# Side-chain replacements in a nanobody designed against a dUTP diphosphatase

The target was dUTP diphosphatase from a Caulobacteraceae bacterium: MELQHVGLDTACLYKDTSTNGNSGFDLYTVYDTVFPAGKVTMLNLYVAGKTVSGSGYWLLPRSSMSKTPLRLANSVGLIDPEYRGSLMAAIHNTGDADVTISRGTRLVQLALPSLEPFSVKWVDSLPQTTRGAGGFGSTG

The starting nanobody was: QVQLVESGGALVQPGGSLRLSCAASGFGLGVDFSRWYRQAPGKEREWVAGMDMDPGRTSYEDSVKGRFTISRDDARNTVYLQMNSLKPEDTAVYYCNVIKRRQYWGQGTQVTVSS

A model of the two together, with the target as the first chain:
């Protein structure tokens, strides 16, 4: 996969350039975040991505999330092939108390449709998905 | 139709200042991220500064920290890059980048720092 840090000090959180034989690539919570009891919070992950094949991909919970009251509100995230925005996780706190997650906590992971292990190339910008008439491969 | 137009690039002396503007049209405010990149002759494009539109967090490449400031005017639908204490190594074409569901780029504005 090609991944991009989206405008913030996220690069220092990431040491790996592969899944290391696993199917998932962990994403990090960039800022200390409070998840209010009973609410859904949109967690910004400050990463954008694409698959090498140009397919869609998954944003999935890590198994460690099951030991908390936090759940993905949409169960699994389907990332469209042409999505180039920052990845967001809709986190539902199903508990009775607020939950605080510290910077550097891993709640979610990326997976290919095939579940095969993959390498990550960190890039400064992602290629456009549709051909445009001008500029840096702009769409439209 | 979304369009980004950079302006404010000029020739300045070392130690001078410039303010770059990136005017967005074809959409209102609500973009997720605003960013500035630069590309010097013969080099790859590099990230310079970024702004998270909620809650307005900013981040800078190490060589520009303390000299450059990214800001936004929501009423004018415009992102700015204030560049102070300019050095010859800051000579580049500067590009505005806006991230929503898609990423948008301007055509660039030339900054030249020379005595």
């Amino acid at each position: 996969m090609e991944l991009q840090h989206v405008g913030l000090d996220t690069a220092c959180l990431y040491k790996d350039t592969s899944t290391n034989g696993n199917s998932g690539f962990d994403l990090y919570t960039v800022y200390d975040t409070v998840f209010p009891a009973g609410k859904v919070t949109m967690l910004n992950l400050y990463v954008a991505g694409k698959t090498v094949s140009g397919s869609g991909y998954w944003l999935l919970p890590r198994s460690s999330m099951s030991k908390t009251p936090l759940r993905l509100a949409n169960s699994v995230g389907l990332i469209d092939p042409e999505y180039r925005g920052s990845l967001m996780a809709a986190i539902h706190n199903t508990g009775d108390a607020d939950v605080t997650i510290s910077r550097g906590t891993r709640l979610v992971q990326l997976a290919l449709p095939s579940l095969e292990p993959f390498s990550v190339k960190w890039v400064d910008s992602l290629p456009q998905t549709t051909r445009g008439a001008g500029g840096f491969g702009s769409t439209g | 139709q979304v369009q980004l137009v950079e302006s404010g690039g000029a020739l300045v002396q070392p130690g001078g200042s410039l303010r770059l503007s990136c005017a967005a049209s074809g959409f209102g405010l609500g973009v997720d991220f605003s960013r500035w990149y630069r590309q010097a002759p013969g080099k790859e494009r590099e990230w310079v500064a970024g702004m998270d539109m909620d809650p307005g967090r900013t981040s800078y490449e190490d060589s520009v920290k303390g000299r450059f400031t990214i800001s936004r005017d929501d009423a004018r639908n415009t992102v700015y890059l204030q560049m102070n204490s300019l050095k010859p190594e800051d000579t580049a074409v500067y590009y505005c980048n806006v991230i929503k569901r898609r990423q948008y780029w301007g055509q660039g504005t030339q900054v030249t720092v020379s005595s």

The site on the target took in strand residues Gln4 and His5, the nonpolar loop residues Val6 and Leu8, Tyr31 and Tyr46, and a loop from Asp80 to Ser86 carrying two acidic side chains. Numbering runs sequentially along each chain rather than following an antibody scheme.

All structures and changes in binding here were predicted, and none was measured. Each candidate was made from, and compared with, the best design up to that point, called the reference. Replacements always refer to the binder.

## 1. Asp32Ile

Asp32Ile in CDR1 left computed binding about level. Neither the aspartate nor the isoleucine made a steady target contact, so trading charge for a hydrophobic group apparently had little to act on. The starting design remained the reference.

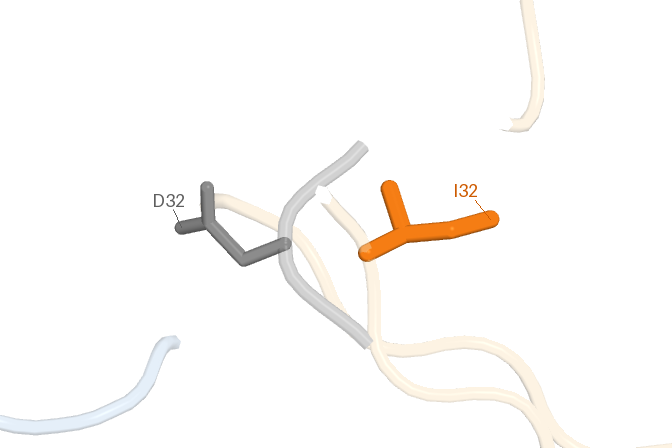
Asp32Ile, with no target residue near enough to draw; close-ups show the old side chain in gray, the new one in orange and target residues in blue. Throughout, dashed lines are the polar contacts of just the one model drawn; the text counts only contacts that most of the models share.

## 2. Phe33Met and Pro55Asn

With Phe33Met in CDR1 and Pro55Asn in CDR2, computed binding went up sharply. Phe33 had rested against target Val6, Tyr46 and Ser86, whereas Met33 kept only Tyr46. Pro55 had lacked a steady partner, and Asn55 just grazed that same tyrosine.

Elsewhere, binder Asp32 settled against target Met88 and binder Arg35 against target Val6. However, binder Lys100 lost its backbone hydrogen bond to target Gly85, and binder Glu44 approached the like-charged target Asp124. A flexible methionine or release of the proline constraint may have helped the loops seat, but neither was tested alone. This candidate became the reference.

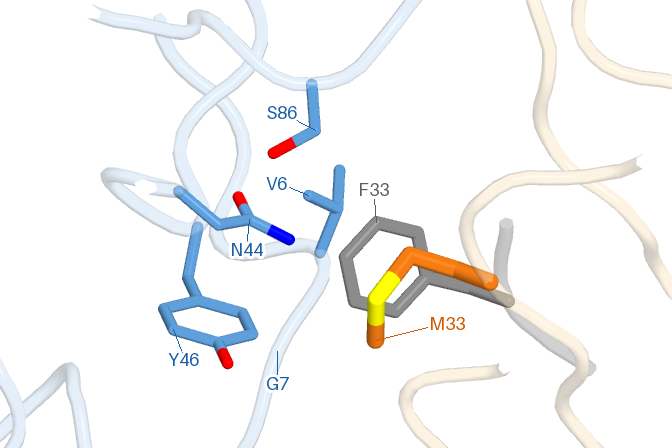
Phe33Met beside target Val6, Gly7, Asn44, Tyr46 and Ser86.

## 3. Arg102His and Gln103His

The CDR3 pair Arg102His and Gln103His ranked far lower. Arg102 had only brushed target Glu82 and Arg84, but Gln103 had hydrogen-bonded to target Gln4 and the backbone of Arg84, while also lying against Arg84. The candidate could not be placed reliably, so its new contacts were unknown. A histidine ring may have been unable to reproduce the glutamine amide's reach and geometry. Both replacements were dropped.

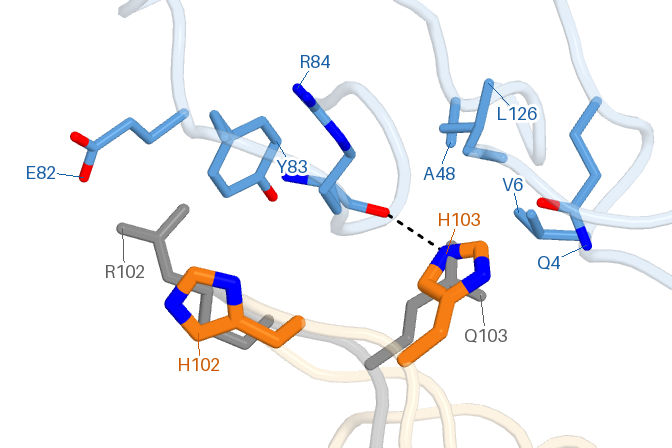
Arg102His and Gln103His near target Gln4, Glu82, Tyr83 and Arg84.

## 4. Lys100Ser and Gln103Ser

Lys100Ser with Gln103Ser, both in CDR3, underperformed badly in silico. Lys100 had made only glancing contact with target Tyr83, Gly85 and Ser86, so Gln103 had more to lose. Serine can hydrogen-bond, but was probably too short to link target Gln4 and Arg84. No dependable complex emerged to check this, and the reference stayed.

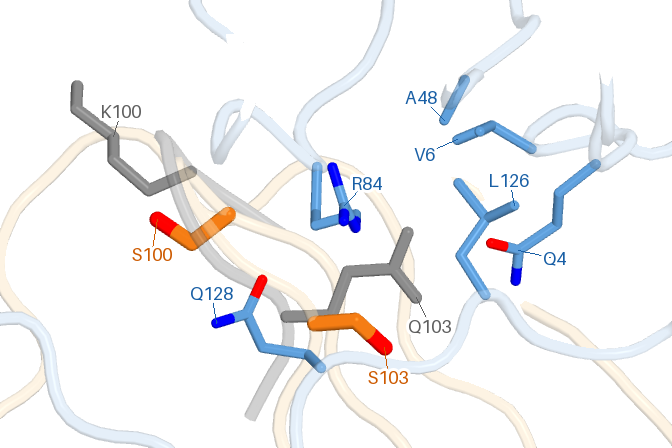
Lys100Ser and Gln103Ser with target Gln4, Val6, Arg84 and Gln128.

## 5. Arg57Gly and Tyr104Arg

Computed binding fell steeply with Arg57Gly in CDR2 and Tyr104Arg in CDR3. Arg57 had lain against target Tyr31, a contact that glycine has no side chain to supply. Tyr104 had no steady target partner, though it might have supported its own loop. The binding mode became uncertain, either change could have been responsible, and neither was kept.

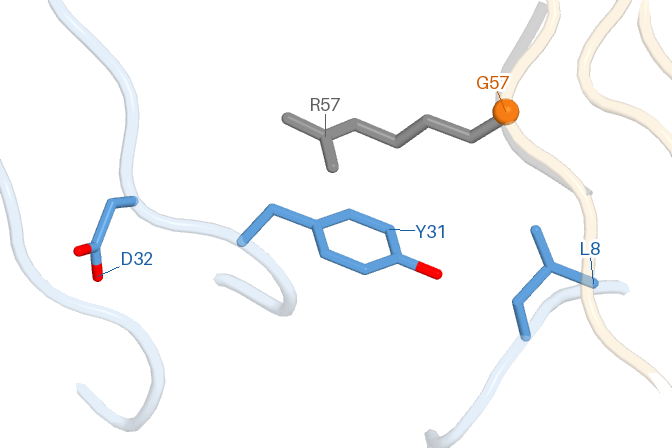
Arg57Gly overlaid on the reference pose, near target Leu8, Tyr31 and Asp32.

## 6. Ile99Thr and Arg101Asp

Ile99Thr and Arg101Asp in CDR3 were expected to reduce affinity greatly. Ile99 had packed against target Val6 and Gly85. Arg101 had formed salt bridges with target Asp80 and Glu82, leaned on Tyr83, and made backbone-to-backbone hydrogen bonds with Arg84 and Gly85.

The candidate had no trustworthy placement and was discarded. Plausibly, aspartate was repelled by the two acids, while the smaller, polar threonine weakened a nonpolar contact.

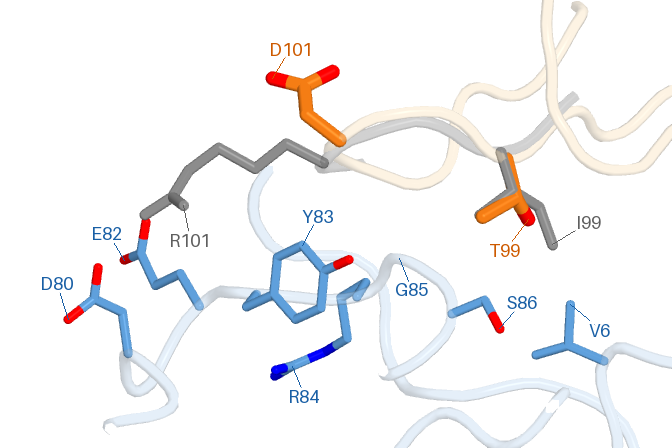
Ile99Thr and Arg101Asp facing target Val6, Asp80, Glu82, Tyr83 and Gly85.

## 7. Arg102Tyr and Gln103Lys

Arg102Tyr plus Gln103Lys in CDR3 ranked far below the reference, which was retained. The modelled complex was too uncertain to show what replaced Arg102's light contacts or Gln103's hydrogen bonds to target Gln4 and Arg84. Lysine cannot accept hydrogen bonds as an amide does, and it would bring positive charge near target Arg84. Loss of Gln103 was again the suspect, although never isolated.

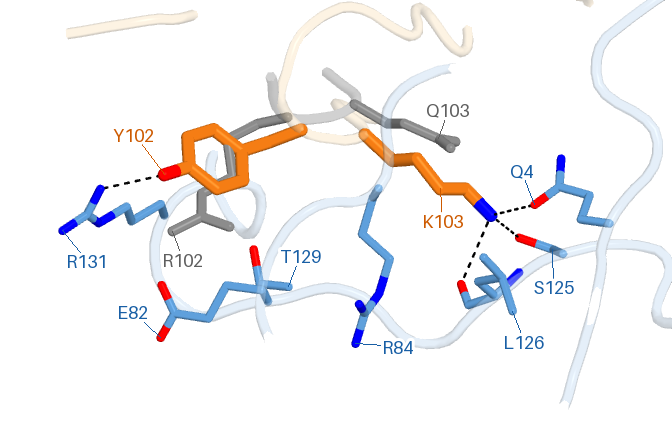
Arg102Tyr and Gln103Lys near target Gln4, Glu82, Arg84 and Arg131.

## 8. Asp54Thr

Asp54Thr in CDR2 outperformed the reference in silico and took its place. Neither side chain touched the target steadily, but binder framework residue Trp47 gained packing against target Val6 and Gly7. Removing a charge or adding a branched side chain may have shifted how CDR2 sat, though local contacts did not explain the gain.

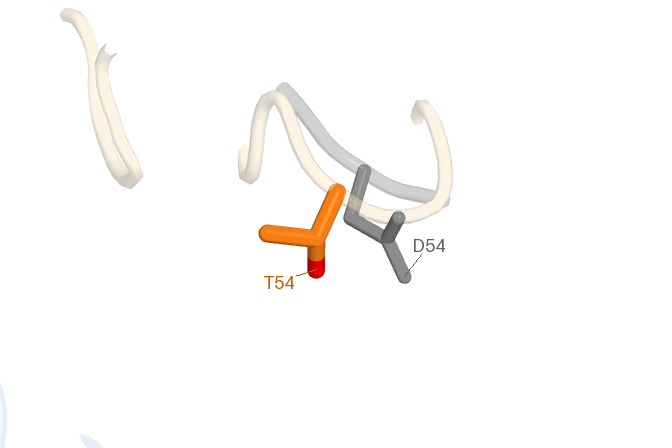
Asp54Thr, with no target residue close enough to be shown.

## 9. Met53Phe and Lys100Ser

Met53Phe in CDR2 and Lys100Ser in CDR3 were expected to enhance affinity. Position 53 had no steady target contact before or after, and Ser100 skimmed target Tyr83, Gly85 and Ser86 much as lysine had.

The differences lay elsewhere. Binder Met33 gained contact with target Val6, binder Arg35 hydrogen-bonded to the Val6 backbone, and binder Thr54 reached target Met88, while binder Gln103 stopped packing against target Arg84. The effect seemed indirect and could not be assigned to either replacement. Since Ser100 was acceptable here, Gln103Ser looked the likelier problem in candidate 4. This design became the reference.

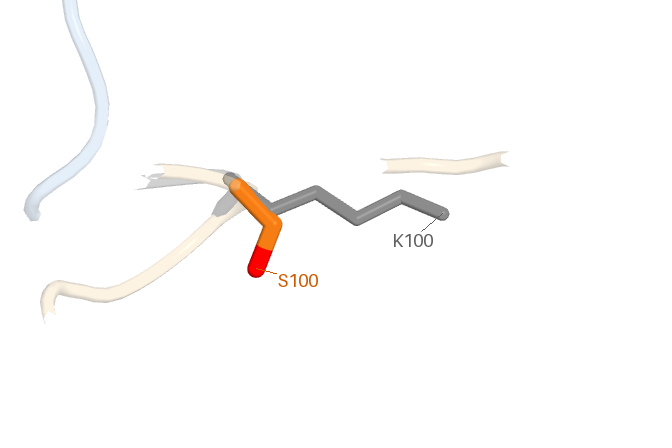
Lys100Ser, with no target residue within drawing range.

## 10. Gly30Pro and Arg101Tyr

Gly30Pro in CDR1 with Arg101Tyr in CDR3 ranked about the same and was not adopted. Position 30 stayed out of steady contact. Tyr101 exchanged the salt bridge to target Asp80 for a hydrogen bond, packed against Glu82 and Tyr83, and preserved the backbone bonds to Arg84 and Gly85. Binder Thr54 lost target Met88. A positive charge at 101 therefore appeared dispensable when a large polar side chain stood in.

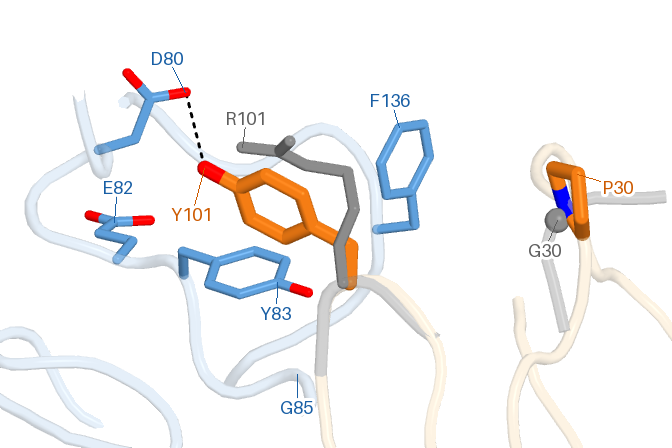
Gly30Pro and Arg101Tyr with target Asp80, Glu82, Tyr83, Gly85 and Phe136.

## 11. Met33Arg and Ile99Val

Combining Met33Arg in CDR1 with Ile99Val in CDR3 sent computed binding far down. Both original residues had packed against target Val6, with Met33 also touching Tyr46 and Ile99 touching Gly85. No reliable arrangement was found for the candidate. Introducing a charge and shortening a side chain around the same nonpolar patch could each have hurt. The reference was unchanged.

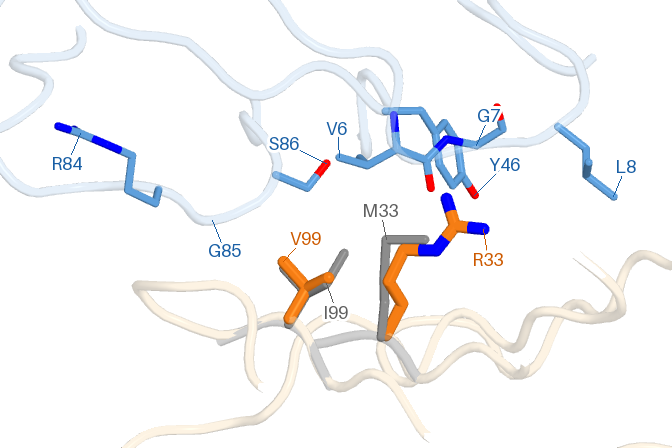
Met33Arg and Ile99Val overlaid on the reference pose, near target Val6, Tyr46 and Gly85.

## 12. Val31Ile and Arg101Tyr

Val31Ile in CDR1 and Arg101Tyr in CDR3 performed on a par with the reference in silico. Neither residue at binder position 31 had a steady partner. Tyr101 again hydrogen-bonded to target Asp80, lay against Glu82 and Tyr83, and kept the backbone pairing, suggesting an even trade for the arginine. Neither replacement went forward.

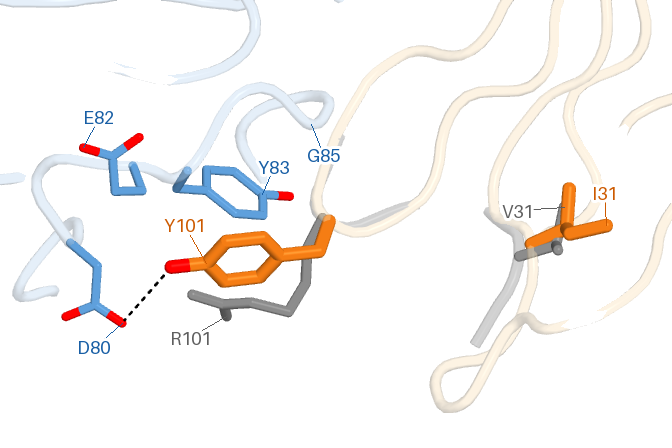
Val31Ile and Arg101Tyr with target Asp80, Glu82, Tyr83 and Gly85.

## 13. Arg57Tyr

Arg57Tyr in CDR2 was expected to leave affinity essentially unchanged. Tyrosine kept the packing against target Tyr31 and added a hydrogen bond to the backbone of target Asp32. Binder Arg35 gained packing on target Val6, while binder Thr54 lost target Met88. Covering Tyr31 seemed to matter more than charge, and the extra hydrogen bond brought no net benefit. Arg57 stayed.

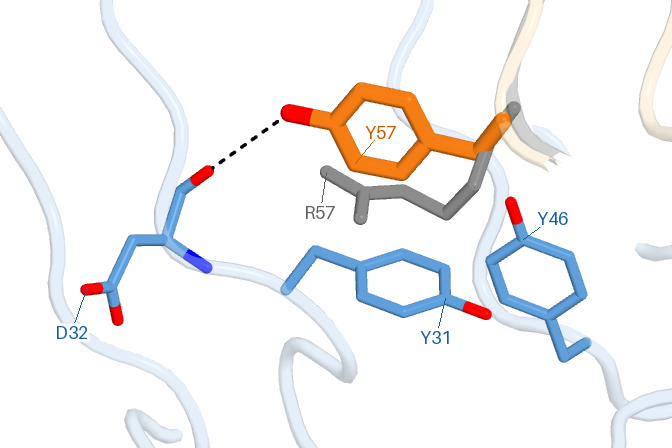
Arg57Tyr beside target Tyr31, Asp32 and Tyr46.

## 14. Arg101Tyr and Arg102Asn

Computed binding held steady with Arg101Tyr and Arg102Asn in CDR3. Both salt bridges, to target Asp80 and Glu82 respectively, disappeared. Tyr101 kept its ring packing and backbone bonds but made no hydrogen bond to Asp80, and Asn102 made only faint contacts around target Glu82 and Gly132.

Binder Val2 gained contact with target Phe136, and binder Tyr104 hydrogen-bonded to the target Gly132 backbone, perhaps compensating. That Arg102 could be spared pointed further toward Gln103 in candidates 3 and 7. The reference was kept.

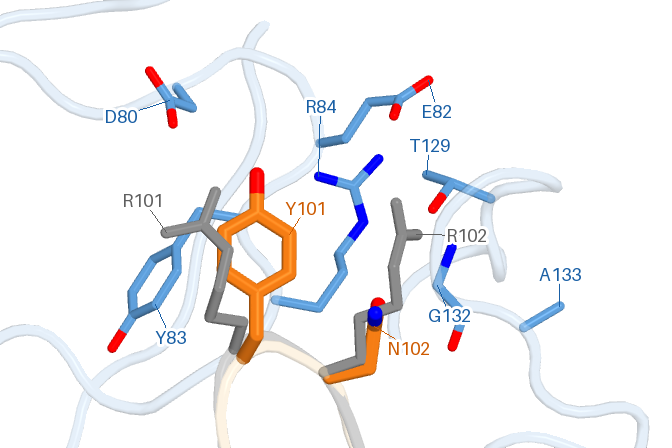
Arg101Tyr and Arg102Asn near target Asp80, Glu82, Tyr83, Thr129 and Gly132.

## 15. Met33Thr and Arg57Ile

Met33Thr in CDR1 with Arg57Ile in CDR2 underperformed by a wide margin in silico. Met33 had spanned target Val6 and Tyr46, and Arg57 had covered target Tyr31. The shorter, branched side chains may have lacked the reach, but the complex was too poorly defined to tell. Both were rejected.

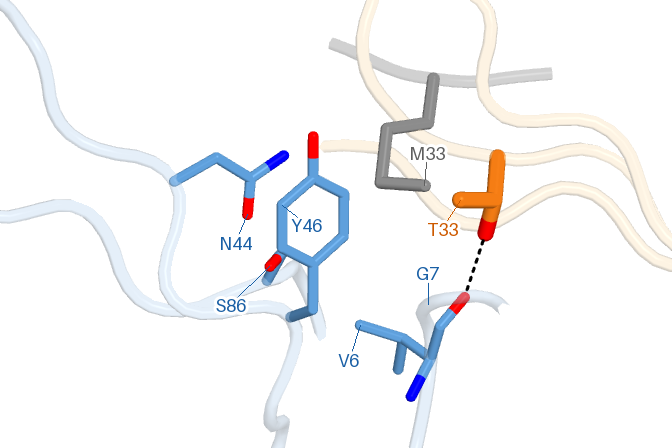
Met33Thr near target Val6, Gly7, Asn44, Tyr46 and Ser86.

## The overall best design

Candidate 9 was the best design: QVQLVESGGALVQPGGSLRLSCAASGFGLGVDMSRWYRQAPGKEREWVAGMDFTNGRTSYEDSVKGRFTISRDDARNTVYLQMNSLKPEDTAVYYCNVISRRQYWGQGTQVTVSS

It carried Phe33Met, Met53Phe, Asp54Thr, Pro55Asn and Lys100Ser, and ranked far higher than the start, with a confidently predicted interface. In its final model, binder Asn55 hydrogen-bonded to target Tyr46, and binder Asp52 to both target Asn44 and Tyr46.

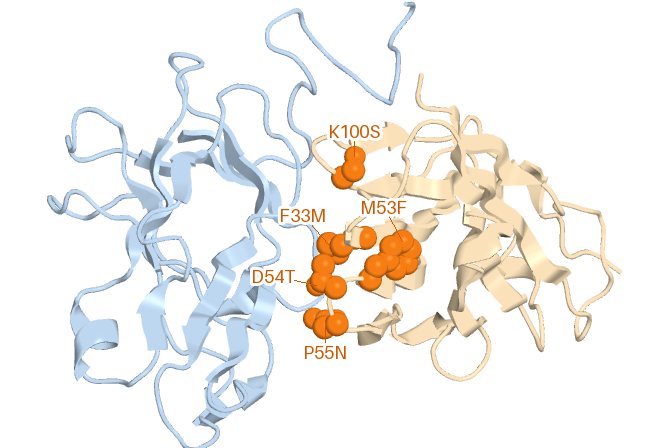
The final complex, with the target in pale blue, the binder in pale orange and side chains that differ from the start as orange spheres.

## What this target wants from a binder

The predictions favored nonpolar cover for target Val6 and its neighbors from binder Met33, Trp47 and Ile99, with binder Arg35 bonding to the Val6 backbone. They favored small polar residues at binder 52 and 55 near target Tyr46, and arginine or tyrosine at binder 57 against target Tyr31.

In CDR3, they favored keeping Gln103 to link target Gln4, Arg84 and Gln128. Arginine or tyrosine both suited binder 101, whose backbone paired with target Arg84 and Gly85. Positive charge at binder 100 and 102 appeared optional.

The changes to avoid were an acid at 101, loss of Gln103, a charge at 33, and shorter side chains at 33, 57 or 99. Each was tested only alongside another replacement, so these warnings remain inferences. The predicted gains came from candidates that altered CDR2 positions 53 to 55, which had little direct contact beforehand, making residues beside the interface worth exploring while its anchors are preserved.